User: What chemical problem does this site on the Immunity MXAN-0049 protein domain-containing protein from Rhodobacterales pose for an 89-residue minibinder?

Target: MPTKLLRKGPGIKRAKLLDVNRWRGFLVCQTFKDIVEEFEPGVHQFFPMEYYDSKGEKKIGEGYWMIICQRLDTLHDTLCIPPRNERGFIDDFNEEYADRDKSLDRVVFSKEKAAGYHMWHDKFYPGANLFSNELAERLIGAGLTGLYAKKYKEA

Starting binder: MLEELMKRFFAADEDEADEIIDEIAKAGYTFEDVYAYLLDNNPEPVGEMEEIIFEYLKQVHREARKSGKPKYTPKKTYKEFKKEWLAKQ

Reply: The site is mostly loops, mixing greasy groups such as F89, F93 and P126 with charged ones such as R22, R87 and D92. A binder must cover the former while satisfying the latter. All structures and binding effects here are computed, not measured. Replacements are always in the binder, and the partners named for them belong to the target. The template is the best design so far.

User: Y35 packs against F89 and P126 and hydrogen-bonds to D122's backbone, while L39 meets R71. Could Y35I/L39Q boost affinity?

Reply: No, predicted binding falls, with no reliable pose. Isoleucine lacks both ring and hydrogen-bond donor, which may matter.

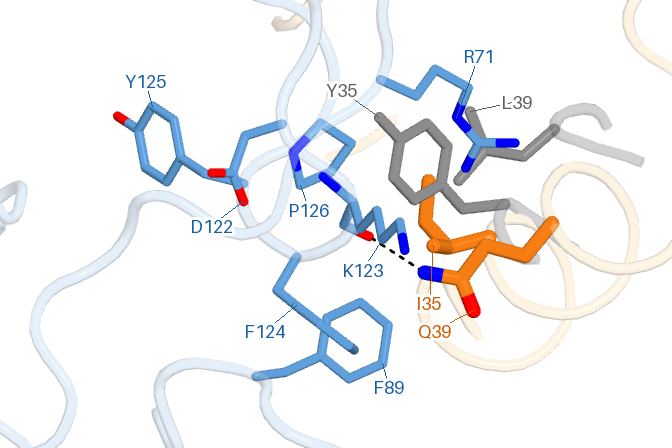
Y35I/L39Q (old side chains gray, new orange) near target R71, F89, D122 and P126 (blue). The close-ups each come from a single predicted structure, whose polar contacts are dashed; the text counts only contacts that most of the models share.

User: F31 contacts F89, F93 and P126, F54 contacts P126, and G47 and E55 graze R22 and R100. Up, down or flat for F31K/G47E/F54G/E55D?

Reply: Down, by prediction, and the placement is uncertain. Removing both rings probably uncovers the greasy patch.

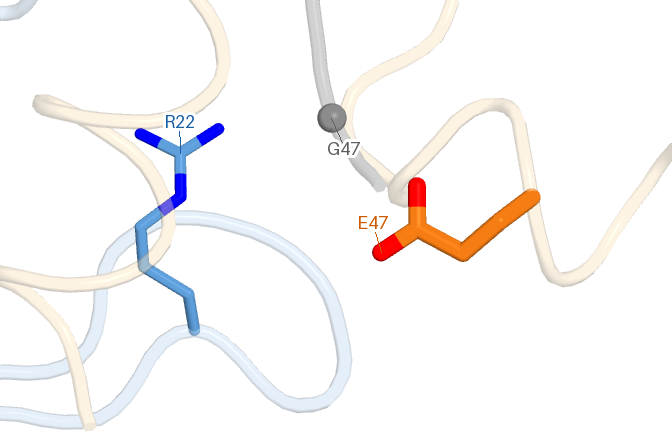
G47E near target R22, overlaid on the template's pose.

User: E32 bonds to N85 and R87, K58 pairs with D92, and E48 and E55 skim R22 and R100. Is E32D/E48M/E55R/K58I an upgrade?

Reply: No, it's a predicted downgrade, without a dependable pose. Aspartate may fall short, and isoleucine cannot form a salt bridge.

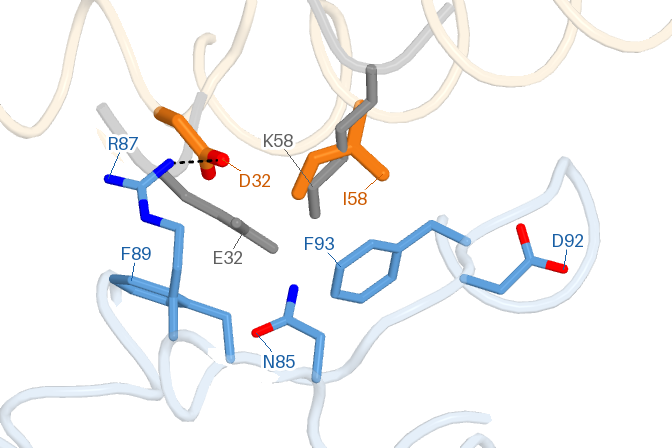
E32D/K58I near target N85, R87 and D92.

User: R65 pairs with D91 and rests on F93, as F31 does. P43 brushes I67 and R71, and E48 brushes R22. Could F31H/P43Y/E48D/R65K strengthen binding?

Reply: No, it likely weakens it. The model settles on no arrangement, so the culprit is unclear.

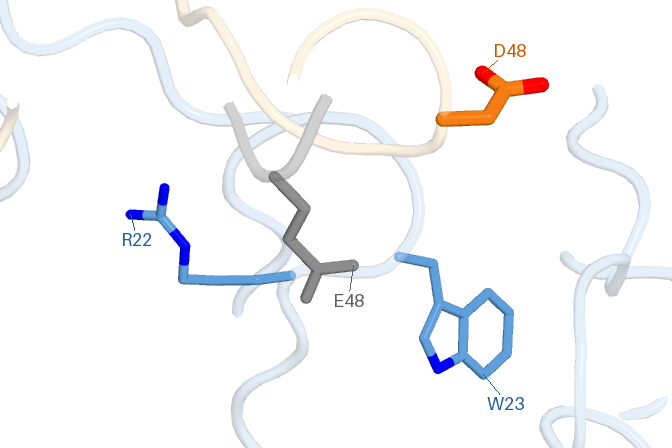
E48D near target R22 and W23, overlaid on the template's pose.

User: Y35 bonds to D122's backbone, and E51 grazes R22, R100 and G127. Which way does Y35F/E51P move binding?

Reply: Down, in the prediction, with docking unresolved. Phenylalanine lacks the hydroxyl donor, and proline may disturb helix 4.

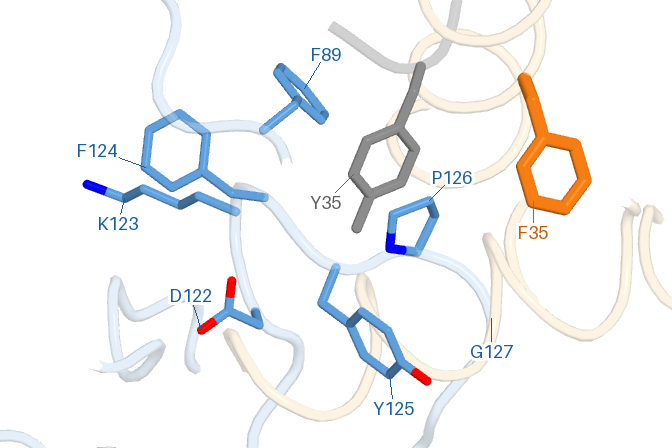
Y35F near target F89, D122 and P126, overlaid on the template's pose.

User: K58 and K66 pair with D92 and E95, and G47 skims R22. Does G47L/K58E/K66G improve on the template?

Reply: No, it's an expected downgrade, lacking a credible pose. E58 would plausibly repel D92, and glycine cannot pair with E95.

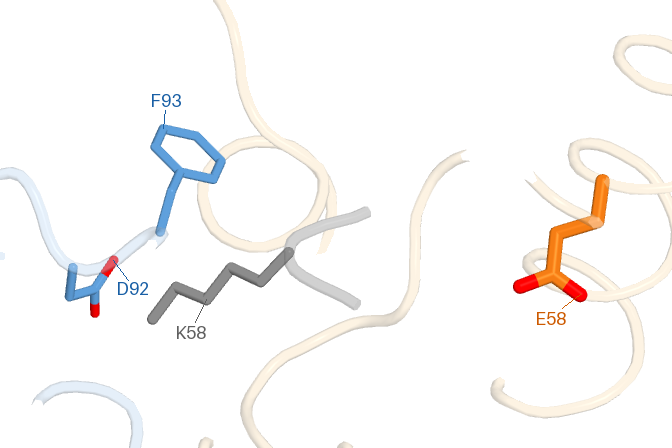
K58E near target D92 and F93, overlaid on the template's pose.

User: E32 holds N85 and R87, L39 holds R71, and E51 makes only glancing contacts. Could E32T/L39Q/E51A raise affinity?

Reply: No, it likely lowers it, and no trustworthy complex emerges. Short, neutral threonine probably cannot replace glutamate against R87.

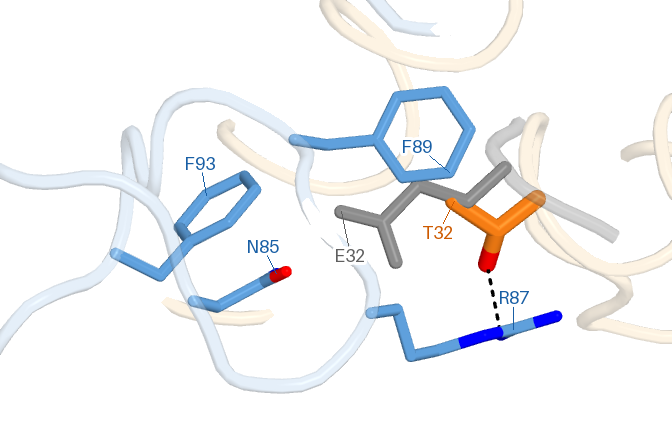
E32T near target N85, R87 and F89.

User: F31 and R62 lie against F93, R62 and K66 against E95, and P45 brushes H121. Up, down or flat for F31V/P45N/R62M/K66H?

Reply: Down, as modelled, with the placement in doubt. Less positive charge near E95 may contribute.

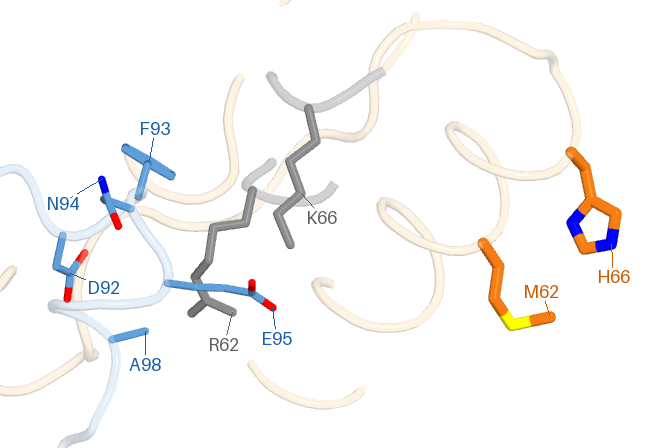
R62M/K66H near target F93 and E95, overlaid on the template's pose.

User: R62 and R65 both cover F93, while P43 and E48 hardly reach the target. Is P43L/E48Y/R62Y/R65S an upgrade?

Reply: No, it's a computed downgrade, with no firm pose. Losing both arginines beside an acidic loop could explain it.

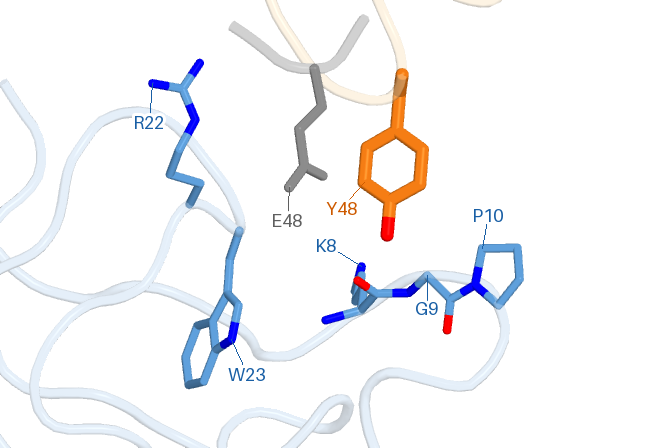
E48Y near target P10 and R22, overlaid on the template's pose.

User: E48 and E55 only graze R22 and R100. Could E48L/E55G tighten binding?

Reply: No, it likely loosens it, and docking is unconvincing. Such faint contacts explain little, though glycine may destabilize helix 4.

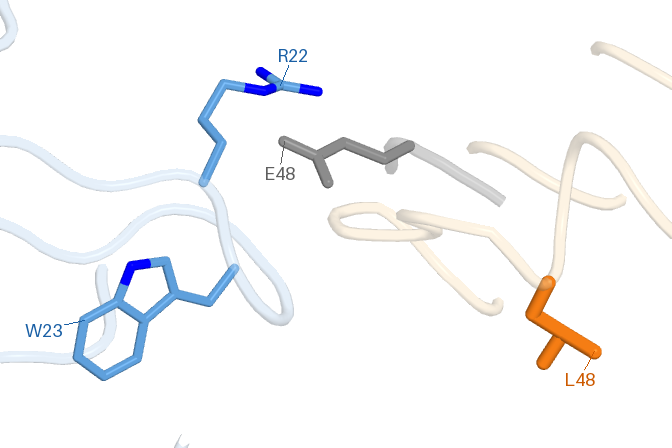
E48L near target R22 and W23, overlaid on the template's pose.

User: E44 rests on W65, and F54 on P126. Up, down or flat for E44M/F54P?

Reply: Down, the model suggests, without a clear pose. Proline removes an aromatic contact and probably kinks the helix.

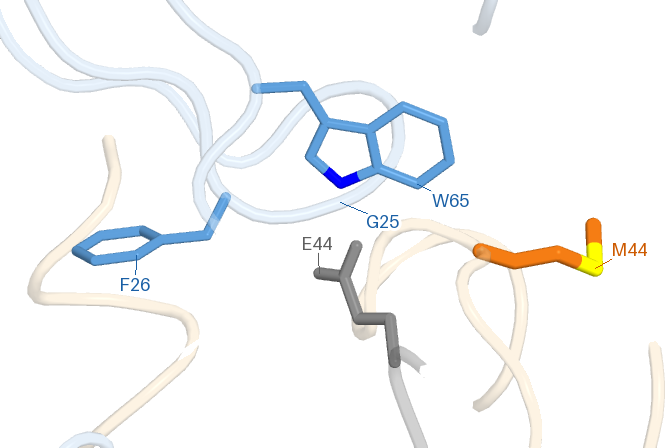
E44M near target F26 and W65, overlaid on the template's pose.

User: D33 pairs with R87 and K58 with D92. E44 meets W65, and V46 meets R22 and G127. Does D33L/E44V/V46L/K58E beat the template?

Reply: No, it's a predicted downgrade with an uncertain pose. Sacrificing both salt bridges is a plausible cause.

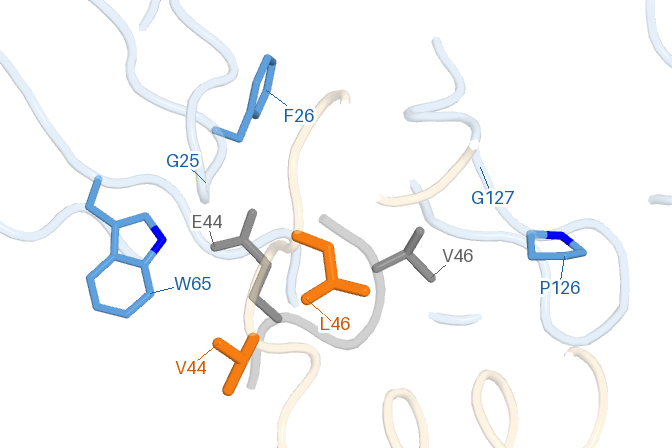
E44V/V46L near target W65, P126 and G127.

User: F31 sits on F89, F93 and P126, E44 sits on W65, and P45 skims H121. Could F31H/E44Q/P45S boost affinity?

Reply: Yes, predicted binding rises greatly, and this mutant becomes the template. The pose shifts: H31 keeps only F93, Q44 packs against I67, and S45 has no steady partner. Binder V46 reaches H121, and the backbones of binder F9 and A12 bond to target R24. F31H also appeared in a weaker mutant, so the reworked loop may matter, but no replacement is isolated.

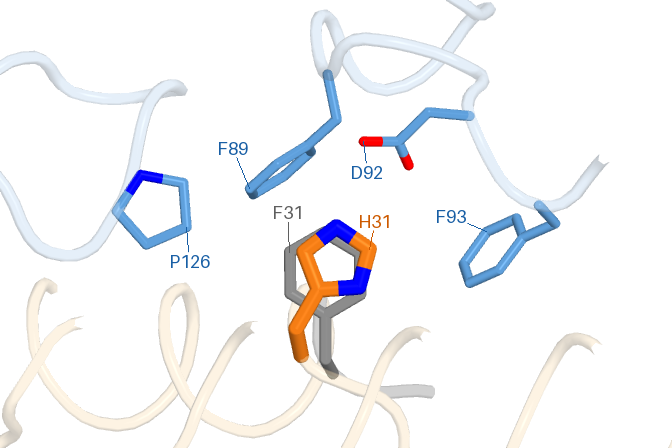
F31H near target F89, D92, F93 and P126.

User: Here Y35 contacts F89, K123, P126 and D122's backbone. A36 grazes R87, E50 lies against R22, and K82 has no steady partner. Up, down or flat for Y35W/A36W/E50K/K82R?

Reply: Up, by a large predicted margin, giving a new template. W35 covers F89, H121 and Y125 through G127, bonding to the D122 and K123 backbones. W36 covers R87, F89 and F124 and also bonds to K123's backbone. K50 only brushes R22, R82 stays free, and the backbone bonds to target R24 disappear. The indoles probably help by combining broad surfaces with donors, though all four changes came together.

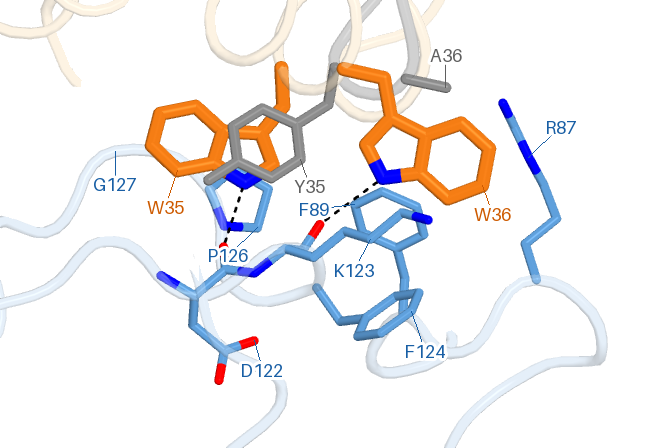
Y35W/A36W near target R87, F89, D122, K123 and P126.

User: E32 bonds to N85 and R87 and lies against F89, while H61 touches F93. Is E32D/H61R an upgrade?

Reply: No, it's a large predicted downgrade, so the template stays. D32 keeps its R87 salt bridge and F89 contact but loses N85. R61 still touches F93, while binder R62 loses its bond to D92's backbone. Aspartate seems too short, although R61 may share the blame.

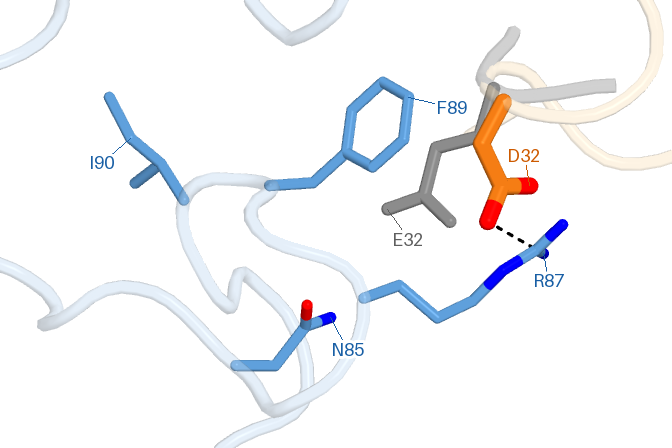
E32D near target N85, R87 and F89.

User: P43 now rests on I67, and E48 on R24. Could P43I/E48Y strengthen binding?

Reply: Yes, it likely does, and both replacements are kept. I43 has no steady partner, but Y48 packs against I12 and R22 and hydrogen-bonds to the P10 and R22 backbones. Binder Q44 gains H121 and I68's backbone, and S45 gains W65, while W35 loses Y125. Tyrosine's reach may help, but E48Y also featured in a weaker mutant, so context probably matters.

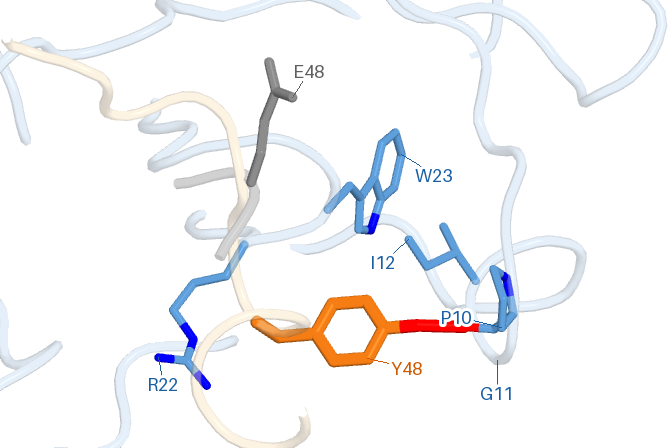
E48Y near target P10, I12 and R22, with the old binder overlaid on the new pose.

User: Which design comes out best overall?

Reply: That mutant, carrying F31H/Y35W/A36W/P43I/E44Q/P45S/E48Y/E50K/K82R. It is predicted to bind far better than the start, with a confidently modelled interface.

Final binder: MLEELMKRFFAADEDEADEIIDEIAKAGYTHEDVWWYLLDNNIQSVGYMKEIIFEYLKQVHREARKSGKPKYTPKKTYKEFRKEWLAKQ

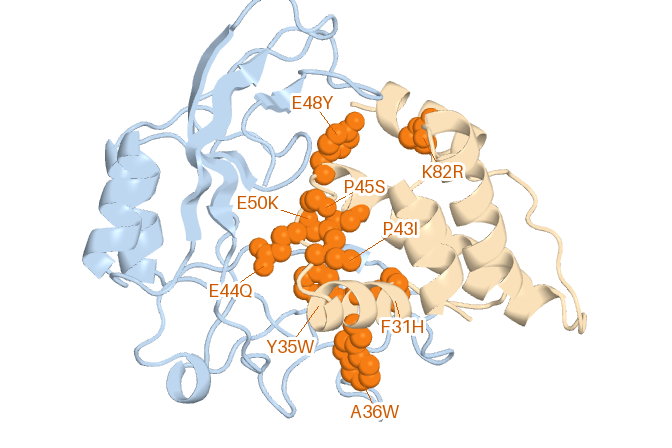
The final complex, with the target pale blue, the binder pale orange and changed side chains as orange spheres.

User: What does this target want from a binder?

Reply: The predictions favor large aromatics with hydrogen-bond donors: tryptophans at binder 35 and 36 against target F89 and the H121–G127 loop, and tyrosine at 48 beside P10, I12 and R22. They favor acids at 32 and 33 facing R87, with glutamate at 32 to reach N85. Binder H31, H61, K58, R62 and R65 surround target F93, with positive charge toward D92 and E95. F54 covers P126, L39 meets R71, and neutral, polar Q44 and S45 lie along I67 and W65.

They disfavor shortening 32, losing the donor at 35, making 58 acidic, stripping the arginines, and putting proline or glycine within helix 4. Every mutant changed several positions, so each preference remains an inference.